The binder covers a patch on a bacterial response regulatory domain, where a largely hydrophobic helix face meets a neighbouring loop and the start of another helix, with charged residues around the rim. All structures and outcomes here are computed predictions, not measurements.

Target sequence: MAIRVLLADDHEILRDGLSALLGRDKDIHVVGAASNGLEACELAKSLNPDVIVMDVSMPILNGIEATQKIMSEMPDMKIIALTMHREKFYVNGIKASGAKGYLLKDCAFDQLRNAIHTIANGDEYFENSLAVKV

Starting minibinder, 76 residues: SIEIVKKELKKIIKEFARFIRNSKDLDSKEEKKEELADFQKRALKYVRKNFPPEERPELRKFINEIFDEEFEKIDQ

Structure prediction before any mutation:
């Protein structure tokens, strides 16, 4: 059975391109796309995806806030945060929101594809490139 | 303004092109070019969908110039 993915990013062109690239993997099916955090929450409920790829920097309701709201209502939901920020503060906020994974927005496509599979399988995906290293 | 739109499009296109260029799953220059060409078609469709006809030629020229640069990077 294909992994059902919801994309949440405020840039239509990026959502469209990512949907097409993810469609190369026959085990991934993008079932919806949200343009802001509030829409992401609404579509999470209506579509009940296996994995949400959540842009942190969305308007109206940002991706951290949307993650918190989704996790409060759907505690089993699996969310990958997609961020431009490497800072410990953002990474810790992402983890505290209940997200199961995080990726930098400039990652390679194979990293995103692998993260989706990892999280769908019940594992976490947090890069060791986090600024929290001692 | 159209200059703000251009700035955002350039950022998005360059980020997505890097996403393709750095991929190990796309293991040939030809596969990377095919995916970038597909994204270019989607970018042109976005312009057609979201902007009035009088703005489209300038935006198309701008994004095609960016894509030309990104195609060259794949060949390097």
């Amino acid at each position: 059975m294909a992994i059902r993915v919801l994309l949440a990013d405020d840039h239509e062109i990026l959502r469209d391109g990512l949907s097409a690239l993810l469609g190369r993997d026959k085990d991934i099916h993008v079932v919806g796309a949200a343009s802001n955090g509030l829409e992401a929450c609404e579509l999470a409920k209506s579509l009940n995806p296996d994995v949400i790829v959540m842009d942190v920097s969305m308007p109206i309701l940002n991706g951290i806030e949307a993650t918190q709201k989704i996790m409060s209502e759907m505690p089993d939901m699996k969310i990958i945060a997609l961020t431009m920020h490497r800072e410990k503060f953002y990474v810790n906020g992402i983890k505290a929101s209940g997200a199961k994974g995080y990726l930098l927005k400039d990652c390679a496509f194979d990293q995103l594809r692998n993260a989706i599979h990892t999280i769908a399988n019940g594992d976490e995906y947090f890069e060791n490139s986090l600024a929290v290293k001692v | 303004s159209i200059e703000i739109v251009k700035k955002e499009l350039k950022k998005i296109i360059k980020e997505f092109a890097r996403f393709i260029r750095n991929s190990k799953d796309l293991d040939s220059k030809e596969e990377k070019k095919e995916e970038l060409a597909d994204f270019q078609k989607r970018a042109l469709k976005y312009v057609r969908k979201n902007f009035p006809p009088e703005e489209r030629p300038e935006l198309r020229k701008f994004i095609n110039e960016i894509f030309d640069e990104e195609f060259e990077k794949i060949d390097q």

At the outset, the binder's first helix lays I12, F16 and F19 along the patch. Its second helix adds F39 and forms salt bridges with the target's E12, D16 and R24. This design is the current lead, and each candidate is made from the lead of the moment.

With F16Y, R18D and Y46F, the predicted complex seems far more loosely bound. No reliable binding arrangement emerges. Binder F16 normally lies against target L14, G17, L18 and L21, where a hydroxyl may be hard to bury, and the new aspartate could repel target D106. Neither effect is separable from the change at Y46, beside target E12.

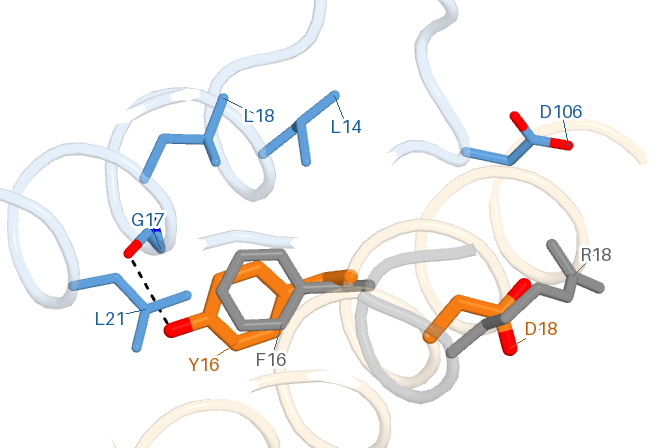
F16Y and R18D near target L14, G17, L18, L21 and D106, with old side chains gray, new ones orange and target residues blue. In every panel, a dashed line is a polar contact in that particular model; the text goes by what most predictions agree on, which may be fewer bonds.

When F16E is introduced alone, the complex is predicted to be much weaker. The binder has no dependable placement. The likely reason is that a carboxylate replaces a ring among the target's leucines, losing hydrophobic contact and bringing a charge with no partner.

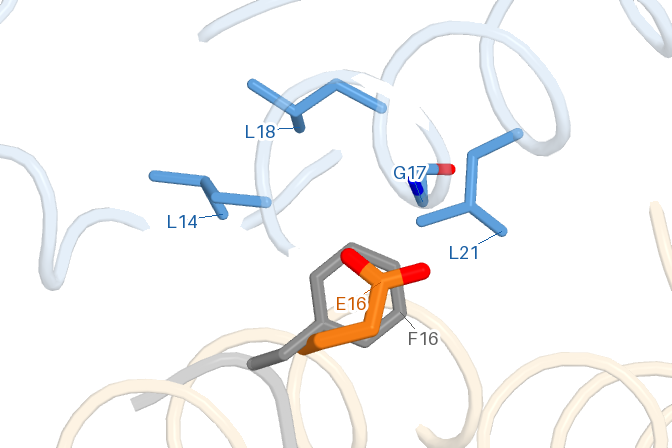
F16E with target L14, G17, L18 and L21.

With R18K in place, the binder is expected to bind about the same. The arginine only grazes target D106, whereas the lysine forms a salt bridge with it. That pairing brings no evident benefit, perhaps because water competes for it, and the lead is unchanged.

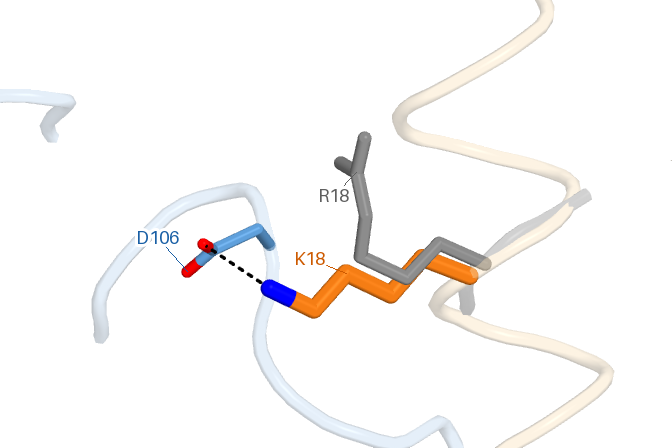
R18K beside target D106.

The bottom line on F16W, E35D and F39N is far poorer predicted binding. The model cannot settle on a complex. Tryptophan may crowd the leucine site, aspartate shortens the reach toward target R24, and asparagine removes a ring from target I13 and G17. Any of these could be responsible.

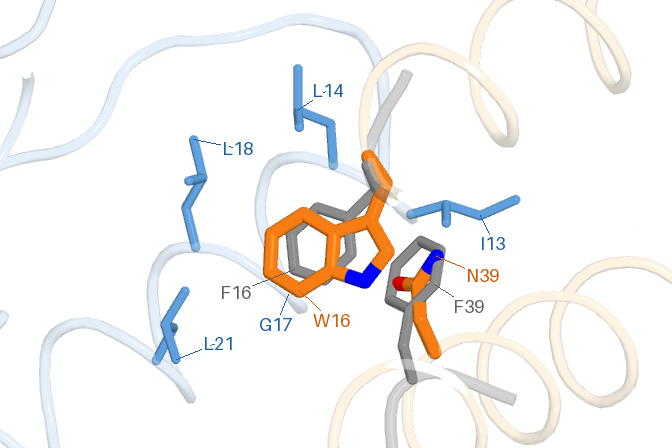
F16W and F39N with target I13, L14, G17, L18 and L21.

The computed call for I12M, F19Y, F39I and K49R is a large loss. No trustworthy structure shows why. The mutations reshape hydrophobic contacts around target I13, add a hydroxyl near target L18 and L112, and alter the partner of target E12, so the cause stays open.

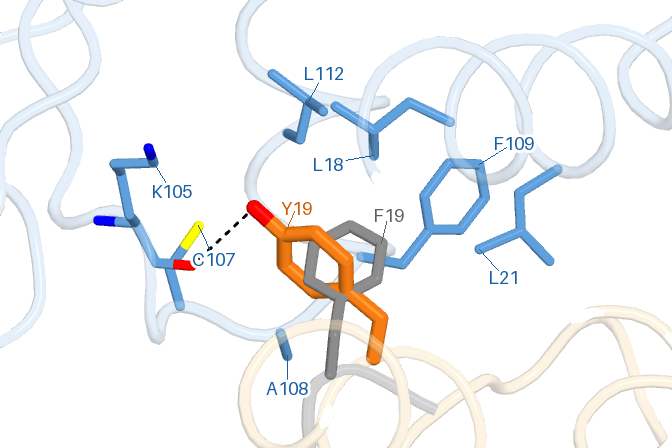
F19Y with target L18, L21, K105, C107, A108, F109 and L112.

With R18N, the modelled complex seems about as tightly bound as the lead. The faint contact with target D106 disappears and nothing lasting replaces it. Together with the lysine result, this suggests that binder position 18 contributes little here.

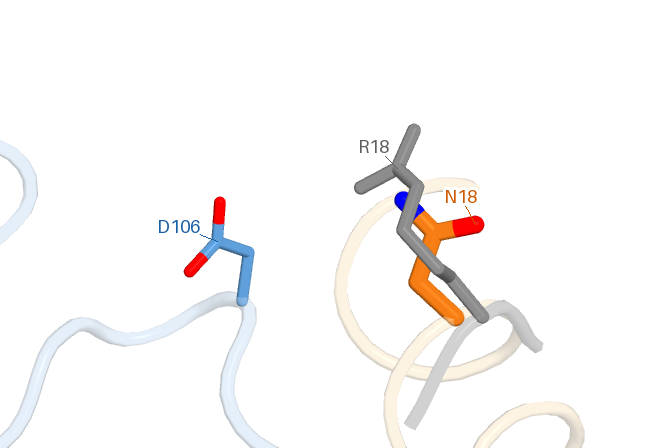
R18N beside target D106.

When F19M is introduced, the predicted complex is much tighter. The phenylalanine touches target L18, L21, C107, A108, F109 and L112. Methionine keeps L18, C107, L112 and the backbone hydrogen bond with F109, and adds target D106, which binder E15 now also reaches. A slimmer, flexible hydrophobic chain probably lets the helix sit better against this loop. This candidate becomes the current lead.

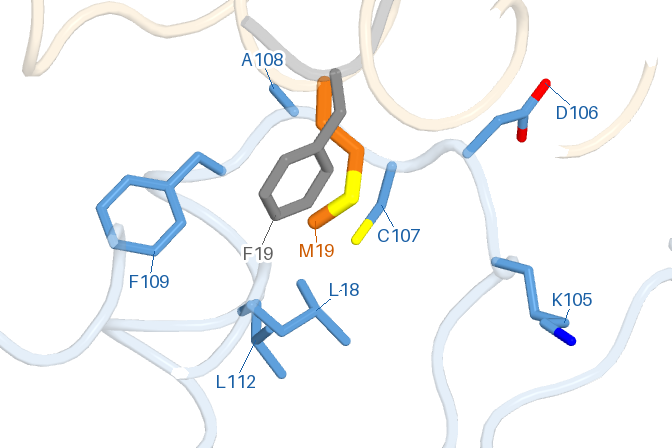
F19M with target L18, K105, D106, C107, A108, F109 and L112.

With I12Q, R18K, E35M and R42I in place, the binder is expected to bind worse. Binder Q12 loses the isoleucine's contact with target L14, and the salt bridges to target R24 and D16 go, although K18 preserves the one to D106. Binder I42 adds contact with target I13, while binder E15, K24 and A43 lose contacts. The lost charge pairs may matter, but no mutation is isolated.

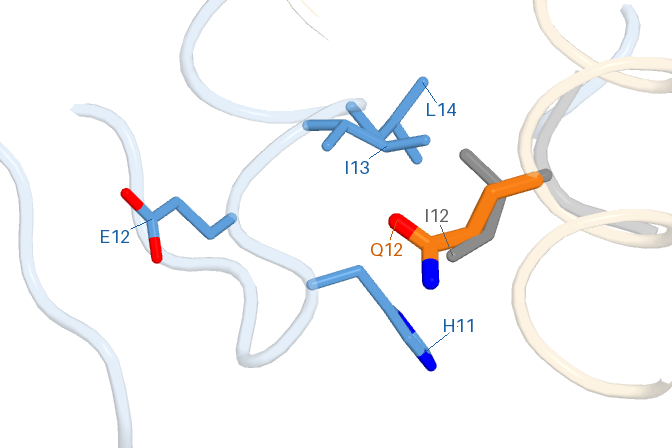
I12Q with target H11, E12, I13 and L14.

The bottom line on E8Q, F16I, E35Q and R42W is much poorer predicted binding. The binder finds no convincing position. Branched isoleucine may cover the target's leucines less well than a flat ring. The candidate also removes charges paired with target R24 and D16 and alters a hydrogen-bond partner of target H11.

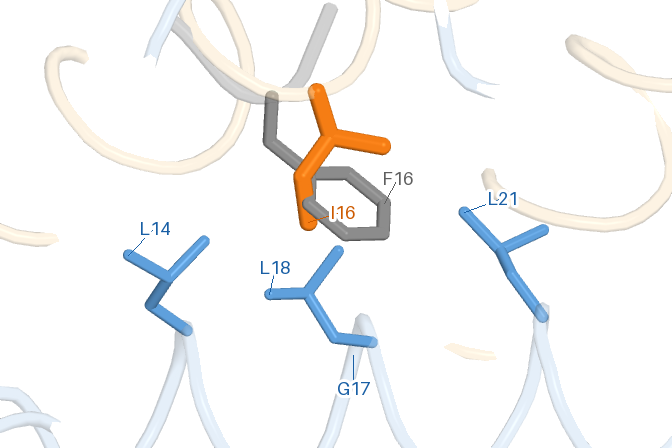
F16I with target L14, G17, L18 and L21.

The computed call for K11M, M19R, E35M and F39L is a heavy loss. The structure is too uncertain to read. Arginine at binder position 19 is a natural suspect, since it brings charge to hydrophobic target L18 and L112. However, the side chains facing target M84, R24 and I13 change too.

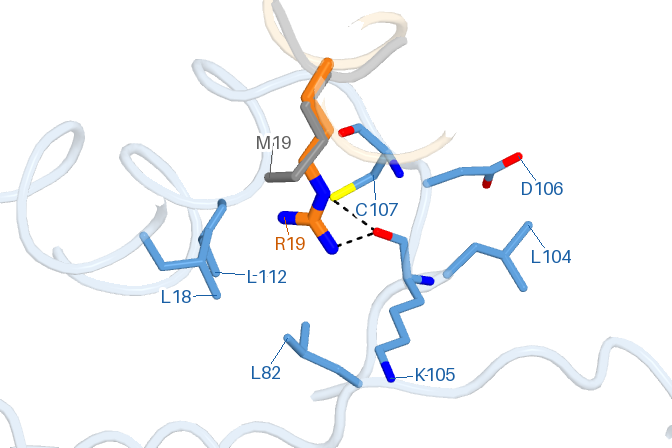
M19R with target L18, L82, L104, K105, D106, C107 and L112.

With I12Q alone, the predicted complex seems more loosely bound. Glutamine still touches target H11, I13 and L14, and gains hydrogen bonds to the backbone of I13 and L14. Elsewhere, binder E15, K24 and E35 lose close contact with target D106, D110 and R24, respectively. In this background, the new bonds apparently do not repay the loss of a hydrophobic side chain.

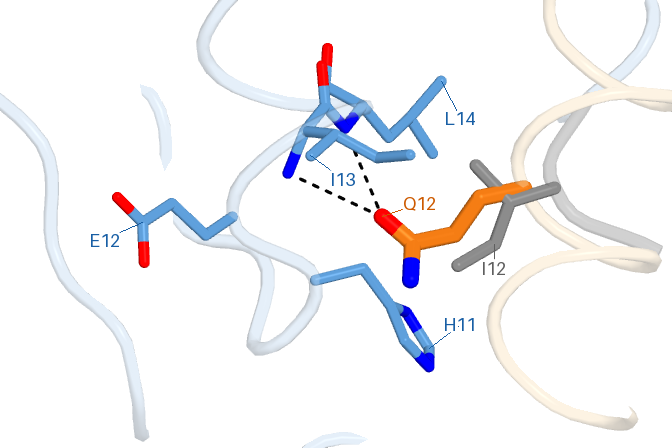
I12Q with target H11, E12, I13 and L14.

When I12Q, E15I, L26F and N50H are introduced together, the complex is predicted to be tighter. Binder I15 reaches target L14 and K105 as well as D106, and Q12 hydrogen-bonds to the target's L14 backbone. Binder F26 rests against target R24 and H50 hydrogen-bonds to target E12, where their predecessors only brushed past. Binder S23 also engages target F109 and D110, though a few contacts lapse, including binder M19 with target L112.

Since I12Q alone is unfavourable, its companions seem to compensate, possibly with I15 restoring hydrophobic cover over target L14. All four mutations enter the current lead.

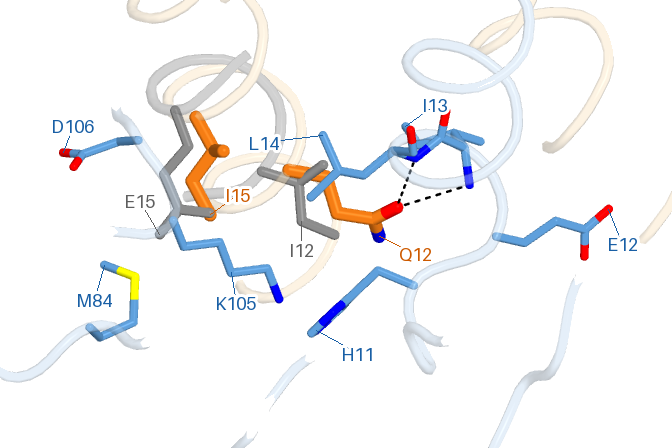
I12Q and E15I with target H11, E12, I13, L14, M84, K105 and D106.

With N22E in place, the binder is expected to bind much as before. Either side chain touches target A108, whose methyl group offers no polar partner. Binder R18 gains a hydrogen bond to the target's D106 backbone, while binder H50 loses some contact with target E12. The lead keeps N22.

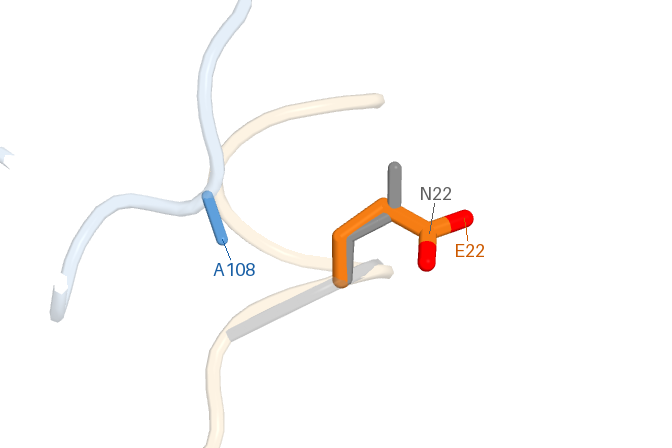
N22E beside target A108.

The bottom line on D25K is poorer predicted binding. The binder's loop aspartate forms a salt bridge with target R113, and lysine puts a positive charge against that arginine instead. Neighbouring binder S23 and K24 lose contacts with target D110. The charge reversal probably unsettles the loop, and a new salt bridge from binder D38 to target R24 does not make up for it.

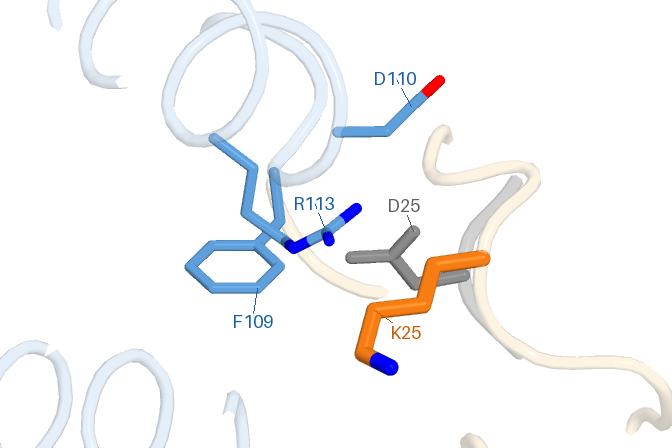
D25K with target F109, D110 and R113.

The computed call for I15K, K24R and D25E is a loss. Binder E25 keeps the salt bridge to target R113, and R24 of the binder trades a backbone hydrogen bond for a salt bridge with target D110. Binder K15 still touches target L14, but loses D106 and sits close to the positive K105. That repulsion is a plausible cause, though the loop mutations may contribute.

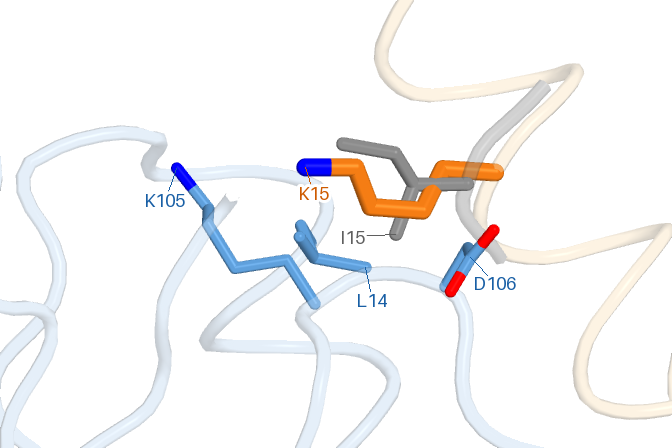
I15K with target L14, K105 and D106.

With E8M, R18K and R42I, the predicted complex seems more tightly bound. Binder M8 lies against target H11 in place of a hydrogen bond. Binder I42 touches target I13 as well as D16, with which the arginine has no salt bridge in this lead. Binder K18 keeps the pairing with target D106, despite nearby target R86. Added hydrophobic contact may explain the gain, but R18K and R42I also appear in an earlier losing candidate, so the credit belongs to the combination. All three are retained.

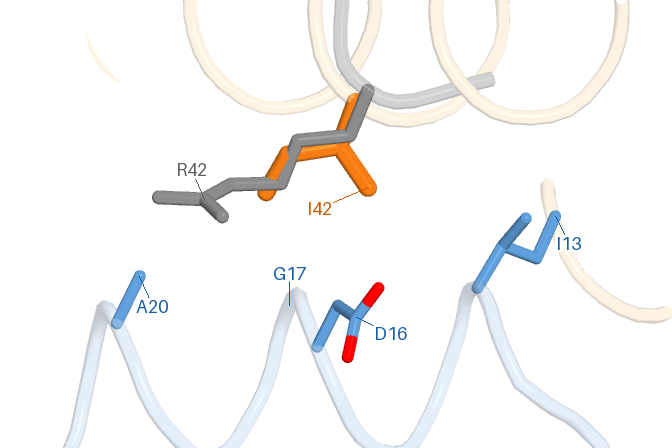
R42I with target I13, D16, G17 and A20.

This last candidate is the best overall, and is predicted to bind far better than the start, with a confidently modelled interface. It carries E8M, I12Q, E15I, R18K, F19M, L26F, R42I and N50H.

Final sequence: SIEIVKKMLKKQIKIFAKMIRNSKDFDSKEEKKEELADFQKIALKYVRKHFPPEERPELRKFINEIFDEEFEKIDQ

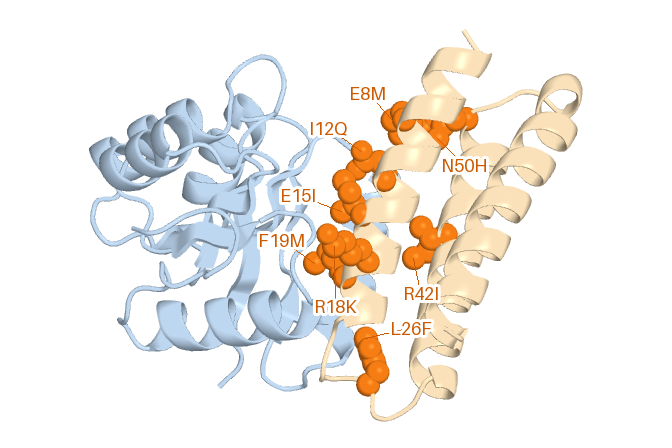
The final complex, with the target pale blue, the binder pale orange and side chains that differ from the start as orange spheres.

For this target, the predictions favor a hydrophobic centre with closely fitted side chains. Binder position 16 suits phenylalanine over target L14, G17, L18 and L21, and position 19 suits methionine beside target L18 and C107, with its backbone bonded to F109. Binder F39 covers target I13 and G17. Every candidate replacing F16 or F39 fares badly, though only F16E is tested alone. Hydrophobic residues at binder positions 8, 15 and 42 extend the centre in favourable combinations, while glutamine at 12 is supported only alongside other mutations.

At the rim, the predictions favor an acid at binder position 25 facing target R113. The best design also keeps binder E35 against target R24, and binder K49 and H50 against target E12. Binder positions 18 and 22 tolerate the polar swaps tried singly. The changes to avoid are charge at position 16, and probably at 19, and a positive side chain facing target R113 or, less certainly, K105.